User: What surface does this antibody Fv cover on its target, a WG repeat-containing protein from Erysipelotrichia?

Target: MPVIVDSFNKNIYIGDKMVGYIGRNVLYINGHKFADISDDGIISYGEYEVGYVDDDNSIIIRDEEAGYIDGDGNFRFYNIKL

Starting binder: VH: QVQLQQPGAELVKPGASVKLSCKASGYTSTRSSIHWVKQRPGRGLEWIGRILLLSDITAYNEKFKSKATLQVDKPSSTAYMQLSSLTSEDSAVYYCARPIKVGSYYFGYWGQGTTLTVSS VL: QAVVTQESALTTSPGETVTLTCRSSTGAVAGDHDANWVQEKPDHLFTGLIGGTSNRMPGVPARFSGSLIGDKAALTITGGQTEDEAIYFCALRYEEVYVFGGGTKLTVL

Co-folded model of the target and the binder:
Amino acid sequence: MPVIVDSFNKNIYIGDKMVGYIGRNVLYINGHKFADISDDGIISYGEYEVGYVDDDNSIIIRDEEAGYIDGDGNFRFYNIKL
Amino acid sequence: QVQLQQPGAELVKPGASVKLSCKASGYTSTRSSIHWVKQRPGRGLEWIGRILLLSDITAYNEKFKSKATLQVDKPSSTAYMQLSSLTSEDSAVYYCARPIKVGSYYFGYWGQGTTLTVSS
Amino acid sequence: QAVVTQESALTTSPGETVTLTCRSSTGAVAGDHDANWVQEKPDHLFTGLIGGTSNRMPGVPARFSGSLIGDKAALTITGGQTEDEAIYFCALRYEEVYVFGGGTKLTVL
Repeated sequence: MPVIVDSFNKNIYIGDKMVGYIGRNVLYINGHKFADISDDGIISYGEYEVGYVDDDNSIIIRDEEAGYIDGDGNFRFYNIKL
Repeated sequence: QVQLQQPGAELVKPGASVKLSCKASGYTSTRSSIHWVKQRPGRGLEWIGRILLLSDITAYNEKFKSKATLQVDKPSSTAYMQLSSLTSEDSAVYYCARPIKVGSYYFGYWGQGTTLTVSS
Repeated sequence: QAVVTQESALTTSPGETVTLTCRSSTGAVAGDHDANWVQEKPDHLFTGLIGGTSNRMPGVPARFSGSLIGDKAALTITGGQTEDEAIYFCALRYEEVYVFGGGTKLTVL
């Protein structure tokens, strides 16, 4: 199943602070493109795959759990994982 | 369809260790996770922990950190939970459960459970 | 460790609407807690009902709905049926860990 179905216009949080948004397969943080995310949950920086979304919506970047996608489709990054 | 296969029962002595298995079948992705849950009679459910099958990253309920160790055998799509230093308080039914990606269903599919009896 | 609290027991009748609640010891339950609802029927038959607070699992009857009400997660059964007699557990996500509530025994008379 696509990871980002209905994630259009969803927010990105670090802790409790909203820091960005998801715009059709792109994560924008602080006004800049941070990463691409494919429909099947592969996270890329440029041409390099750096992470993925697991089937429990955990976000894995460089072999560390960086956050998760909540049930509303918002990306919730842990305070020290970005 | 995903199915989670667990042995039905295990009988062990106090002080021993046991390794409970949870084999996924019908599975097509290595980006999967397995949650483990304890149920004692007359008590609710206790979440023990979860392991991500691709990365081996674990998370544990603090209560179980010194009791349980989660492992995965990727070629067989089998998750294992080892329980150590068994006491009668460890007698319970232990379930594995798996998320469904749609809608954040962390406990969408359940195994039938393994009944662990720790007898003196 | 957070504590998740549910009503121990509720009674309803066929055709009536009943709401089960799920409270967090850490404060208001919000969307980031991804409330899940699971039904347990006799012989340890577990069925997932709701994930992500309000998203109904495919195949689950439309009478089951999830929401946030005040500072709690809620499972509402609109027009309950006798087969809905079961124990209902909620689970809340706190970052990488999950906590189950104590379960609500729903009796349908």

Reply: It covers strands and loops rich in acidic residues and tyrosines. Numbering is sequential along each chain; HC and LC mark the binder's heavy and light chains, and unmarked residues are the target's. All structures and outcomes here are a model's predictions, plausible but not checked by experiment.

User: What does phenylalanine in place of LC Glu95 do? The glutamate rests against the target's Tyr78.

Reply: Predicted affinity is about level, so the starting design remains the running best. Phenylalanine also lies against Tyr78, and the aromatic pairing seems to add little.

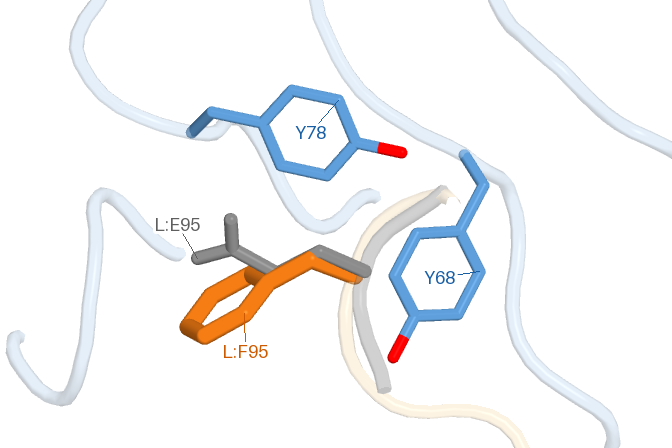
Phenylalanine in place of LC Glu95 near Tyr68 and Tyr78, with the old side chain gray, the new one orange and target residues blue. These views use one predicted model apiece and draw its polar contacts as dashes; the description keeps to bonds found in a majority of the models.

User: How about arginine in place of HC Ser55 with isoleucine in place of HC Ser104? These serines hydrogen-bond to Tyr52 and Asn57, respectively.

Reply: The mutant is predicted to bind far worse. It has no reliable placement on the target. Larger side chains may not fit where these hydroxyls sit, but either edit could be responsible.

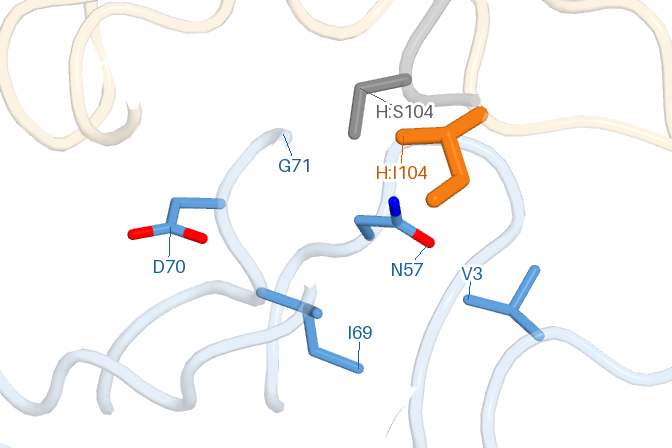
Isoleucine in place of HC Ser104, with Val3, Asn57 and Asp70.

User: And phenylalanine in place of LC Arg93? The arginine forms a salt bridge with Glu65, hydrogen-bonds to Ser58 and the Asp56 backbone, and leans on Tyr68.

Reply: That brings a large predicted loss. The binding position becomes uncertain, plausibly because a phenyl ring supplies neither the charge nor the hydrogen bonds.

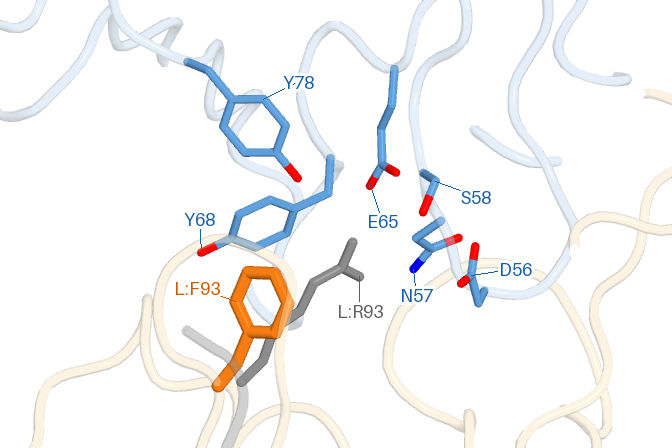
Phenylalanine in place of LC Arg93, overlaid on the earlier pose beside Ser58, Glu65 and Tyr68.

User: What about glutamate in place of HC Arg31 with phenylalanine in place of HC Ser33? The arginine lies on Tyr52, bonds to the Asp40 backbone and pairs backbones with Asp55. The serine hydrogen-bonds to Asp55.

Reply: Predicted affinity falls steeply. No dependable pose emerges. Added negative charge near aspartates could hurt, as could a bulky ring replacing a hydroxyl.

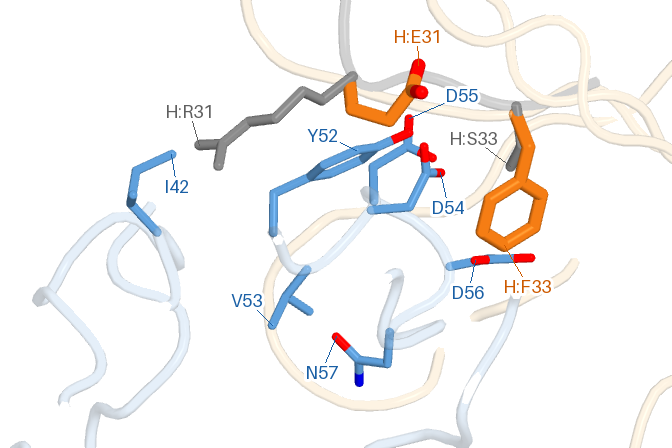
Glutamate in place of HC Arg31 and phenylalanine in place of HC Ser33, overlaid on the earlier pose near Tyr52 and Asp55.

User: What if that arginine's contacts are offered to tyrosine in place of HC Arg31, alone?

Reply: This is a poorer predicted binder. Tyrosine only grazes Asp55, giving up the contacts with Asp40 and Tyr52. The rigid ring probably cannot follow arginine's path along the surface.

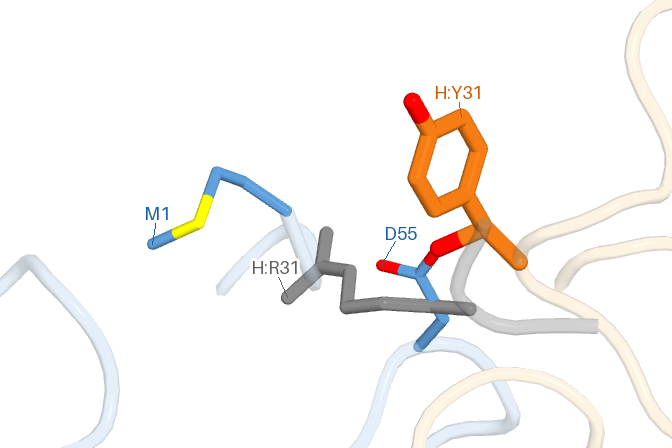
Tyrosine in place of HC Arg31 near Met1 and Asp55, with the old binder overlaid on the new pose.

User: And glutamate in place of HC Ser33, the serine that bonds to Asp55?

Reply: The predicted effect is strongly negative. The pose is unsettled, but a carboxylate facing Asp54, Asp55 and Asp56 would likely be repelled.

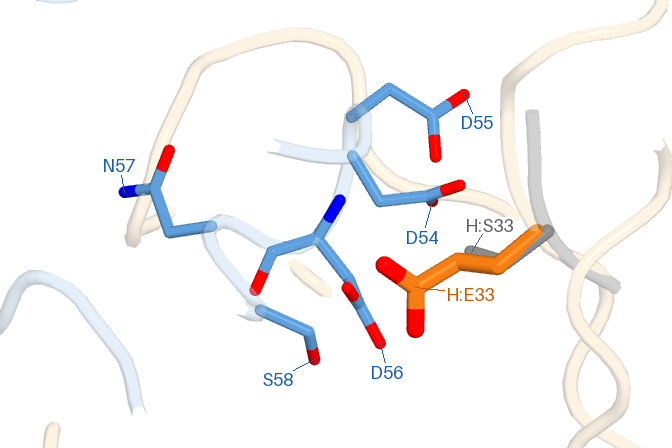
Glutamate in place of HC Ser33, overlaid on the earlier pose beside Asp54, Asp55 and Asp56.

User: What comes of glutamate in place of LC Asp32? The aspartate touches Arg76, and its backbone bonds to Tyr68.

Reply: Predicted affinity rises, making this mutant the running best. Glutamate keeps those contacts and forms a salt bridge with Arg76. Its extra reach apparently outweighs its closeness to the like-charged Asp16 and the loss of HC Lys101's bonds to the target backbone.

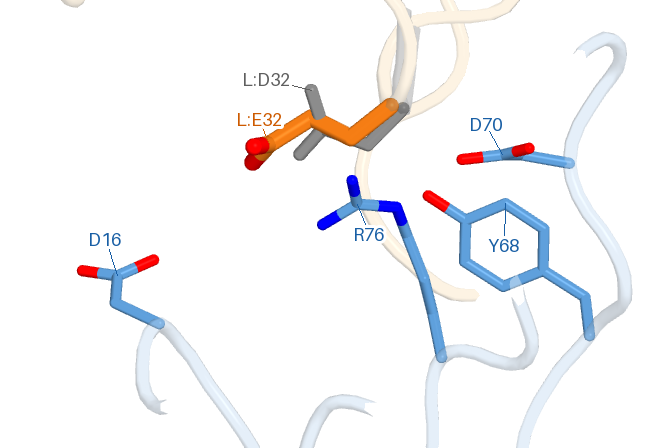
Glutamate in place of LC Asp32, with Asp16, Tyr68 and Arg76.

User: How about leucine in place of HC Pro99 with arginine in place of LC Asp34? The proline sits against Asp55 and Asp56; the aspartate lies by the like-charged Asp70 and bonds to the Gly71 backbone.

Reply: Together they give a large predicted loss. Arginine reaches Tyr68, Asp70 and the Asp56 backbone, but leucine leaves Asp55, HC Ser104 loses Asn57 and HC Tyr106 loses Asp56. Added bulk or the missing proline may disturb the third HC loop, despite the more suitable charge.

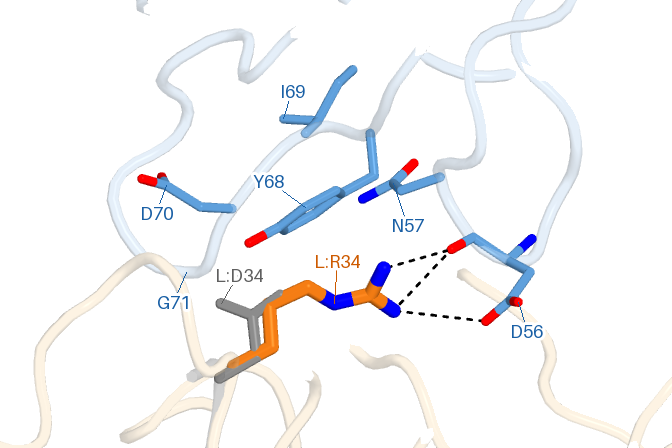
Arginine in place of LC Asp34, with Asp56, Tyr68 and Asp70.

User: What about lysine in place of HC Arg31? The arginine now touches Asp54 as well as Asp40, Tyr52 and Asp55.

Reply: It is predicted to bind worse. Lysine keeps the other contacts but misses Asp54, suggesting that positive charge alone cannot replace arginine's fit.

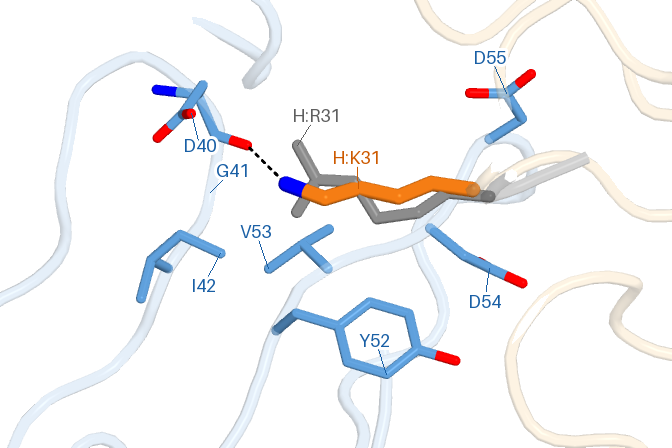
Lysine in place of HC Arg31, with Asp40, Tyr52, Asp54 and Asp55.

User: And methionine in place of HC Arg31, with proline in place of HC Leu52, which rests on Asp54 and Ile60?

Reply: Predicted affinity hardly moves, so neither edit is kept. Methionine loses the Asp40 bond but holds Tyr52, Asp54 and Asp55. Proline has no lasting contact, while HC Arg50 gains a salt bridge with Asp54. Gains and losses may cancel, so a charge at HC 31 does not look indispensable.

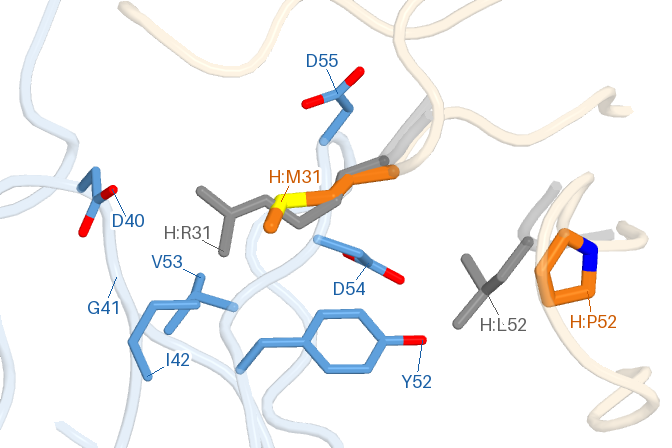
Methionine in place of HC Arg31 and proline in place of HC Leu52, with Tyr52, Asp54 and Asp55.

User: What of threonine in place of HC Leu53 with arginine in place of LC Glu96? The leucine has no regular target contact, and the glutamate's backbone bonds to Tyr78.

Reply: The pair yields a predicted gain, and both edits join the running best. Arginine lies against Glu65 and Tyr78 and bonds to the Glu65 backbone. Reversing the charge beside an acid is a plausible cause, though threonine, still out of contact, could help indirectly.

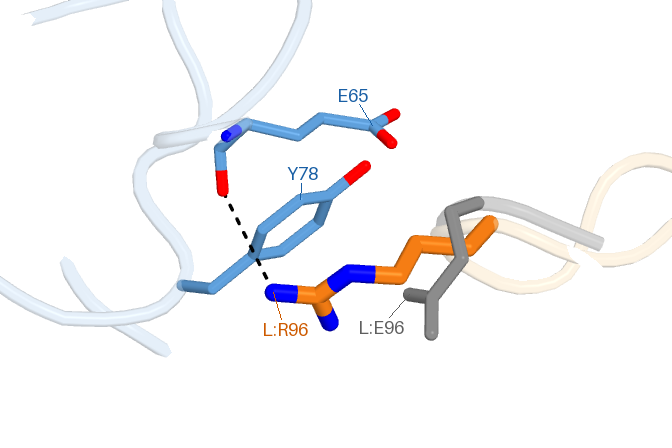
Arginine in place of LC Glu96, with Glu65 and Tyr78.

User: Then lysine in place of HC Ser32 with tryptophan in place of LC Arg96? The serine brushes Asp54 and Asp55, and the arginine has those Glu65 and Tyr78 contacts.

Reply: The predicted effect is negative. Tryptophan keeps Tyr78 but loses Glu65, and lysine only skims the aspartates while the bonds around it rearrange. Losing Glu65 may matter, but the edits cannot be separated.

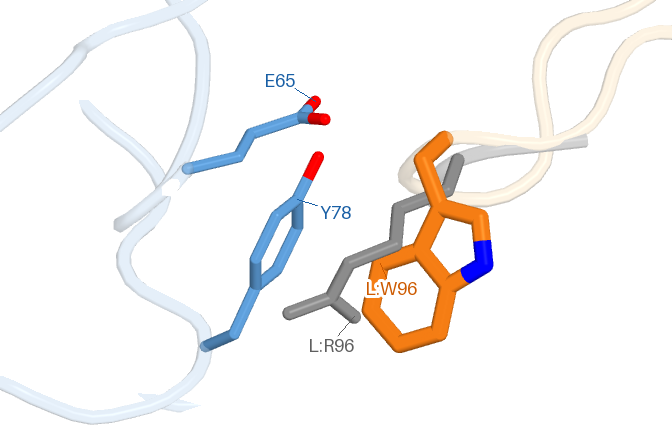
Tryptophan in place of LC Arg96, with Glu65 and Tyr78.

User: How about glycine in place of HC Arg50 with phenylalanine in place of HC Ser55? The arginine has a salt bridge with Glu65; the serine now scarcely reaches Tyr52.

Reply: This mutant is a far poorer predicted binder. It finds no trustworthy pose. The missing salt bridge, crowding by the ring, or both could explain that.

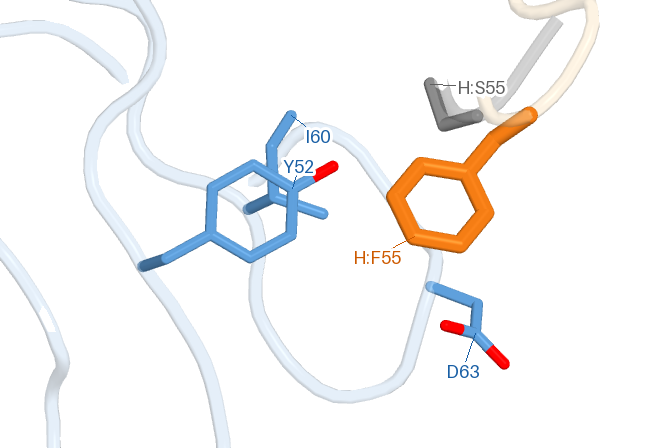
Phenylalanine in place of HC Ser55, with Tyr52, Ile60 and Asp63.

User: What does valine in place of LC Arg93 do? In the running best, this arginine just leans on Tyr68.

Reply: Predicted affinity falls. Valine makes no stable target contact, and LC Glu32 loses its bond to Tyr68. Taken with the phenylalanine mutant, this suggests the site needs a long, positive side chain.

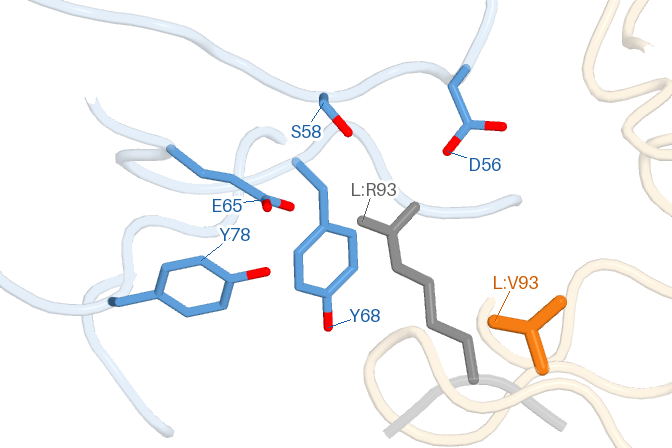
Valine in place of LC Arg93, with Ser58, Glu65 and Tyr68.

User: And glutamine in place of LC Asp34, which now only brushes Ile69, Asp70 and Gly71?

Reply: There is a predicted loss. Glutamine settles against Tyr68 and Asp70 and bonds to the Ile69 backbone, while HC Ser29 loses a bond to Asp55. The new local contacts do not explain the result.

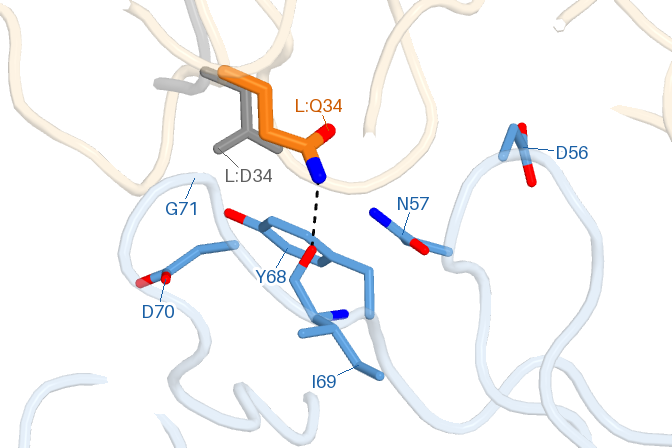
Glutamine in place of LC Asp34, with Tyr68, Ile69 and Asp70.

User: What about glutamine in place of HC Val102, which grazes Pro2, with serine in place of that same lightly touching LC Asp34?

Reply: The mutant is predicted to bind better and becomes the running best. Glutamine bonds to the Met1 backbone, rests on Val3 and pairs backbones with Asp55. Serine only skims Asp70 and Gly71, but removes a negative charge without adding bulk. Either edit may contribute.

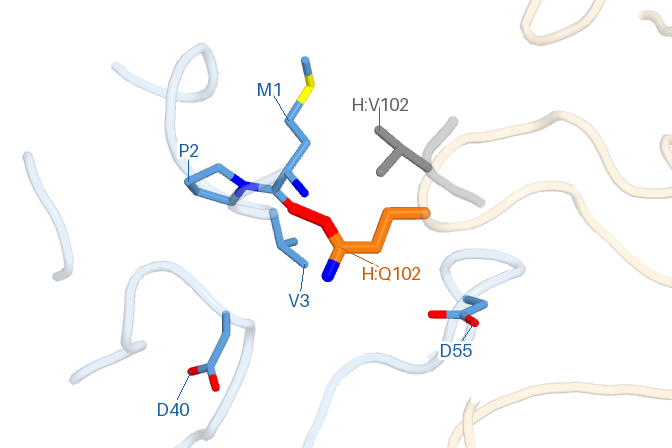
Glutamine in place of HC Val102, with Met1, Val3 and Asp55.

User: How does glutamate in place of HC Ser33 fare in this background, where the serine hydrogen-bonds to Asp56?

Reply: Predicted affinity falls, though less sharply than with this edit earlier. Glutamate bonds to Ser58 but presses against Asp54 and Asp56, which supports repulsion as the reason.

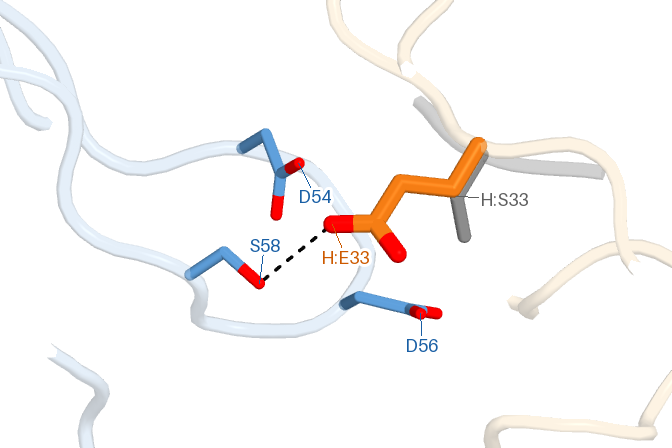
Glutamate in place of HC Ser33, with Asp54, Asp56 and Ser58.

User: And serine in place of HC Tyr106, which lies against Asp56?

Reply: The predicted effect is roughly neutral, so the running best stands. The new serine and HC His35 bond to Asp56 while HC Ser33 lets go, apparently an even exchange.

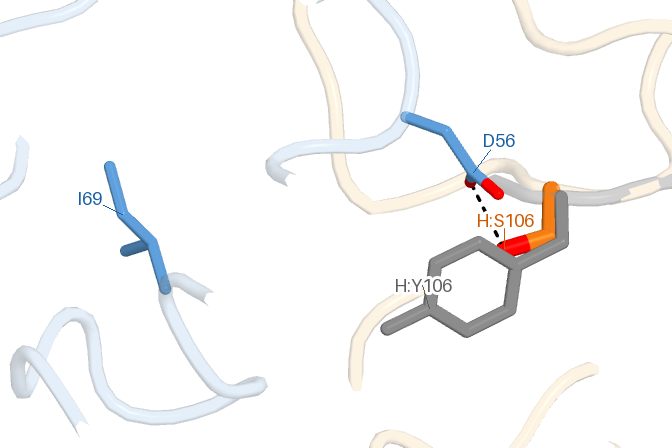
Serine in place of HC Tyr106, with Asp56 and Ile69.

User: Which design is best overall, and what does this target want?

Reply: The best carries HC Thr53 and Gln102 with LC Glu32, Ser34 and Arg96. It is predicted to bind far better than the start, with a confidently modelled interface.

Final binder: VH: QVQLQQPGAELVKPGASVKLSCKASGYTSTRSSIHWVKQRPGRGLEWIGRILTLSDITAYNEKFKSKATLQVDKPSSTAYMQLSSLTSEDSAVYYCARPIKQGSYYFGYWGQGTTLTVSS VL: QAVVTQESALTTSPGETVTLTCRSSTGAVAGEHSANWVQEKPDHLFTGLIGGTSNRMPGVPARFSGSLIGDKAALTITGGQTEDEAIYFCALRYERVYVFGGGTKLTVL

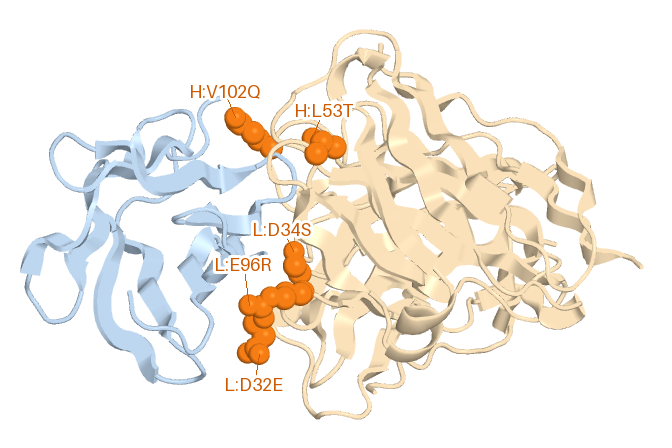
The whole final complex, with the target pale blue, the binder pale orange and side chains differing from the start as orange spheres.

The predictions favor arginines around the target's Glu65: HC Arg50, LC Arg93 and LC Arg96 all form salt bridges with it in the final design, although only LC Arg93 is edited alone. Along Asp54 to Asn57 they favor small hydrogen-bonding residues such as HC Ser33 and Ser104, with HC Arg31 lying across Tyr52 and Asp54. Glutamate suits LC 32, beside Arg76. Glutamine at HC 102, reaching Met1, and a small neutral residue at LC 34 are favored as a pair.

They argue against an acid at HC 33, hydrophobic residues at LC 93, tyrosine or lysine at HC 31 and glutamine at LC 34. Bulky residues at HC 55 and LC 34 also look risky, though that evidence comes from paired edits.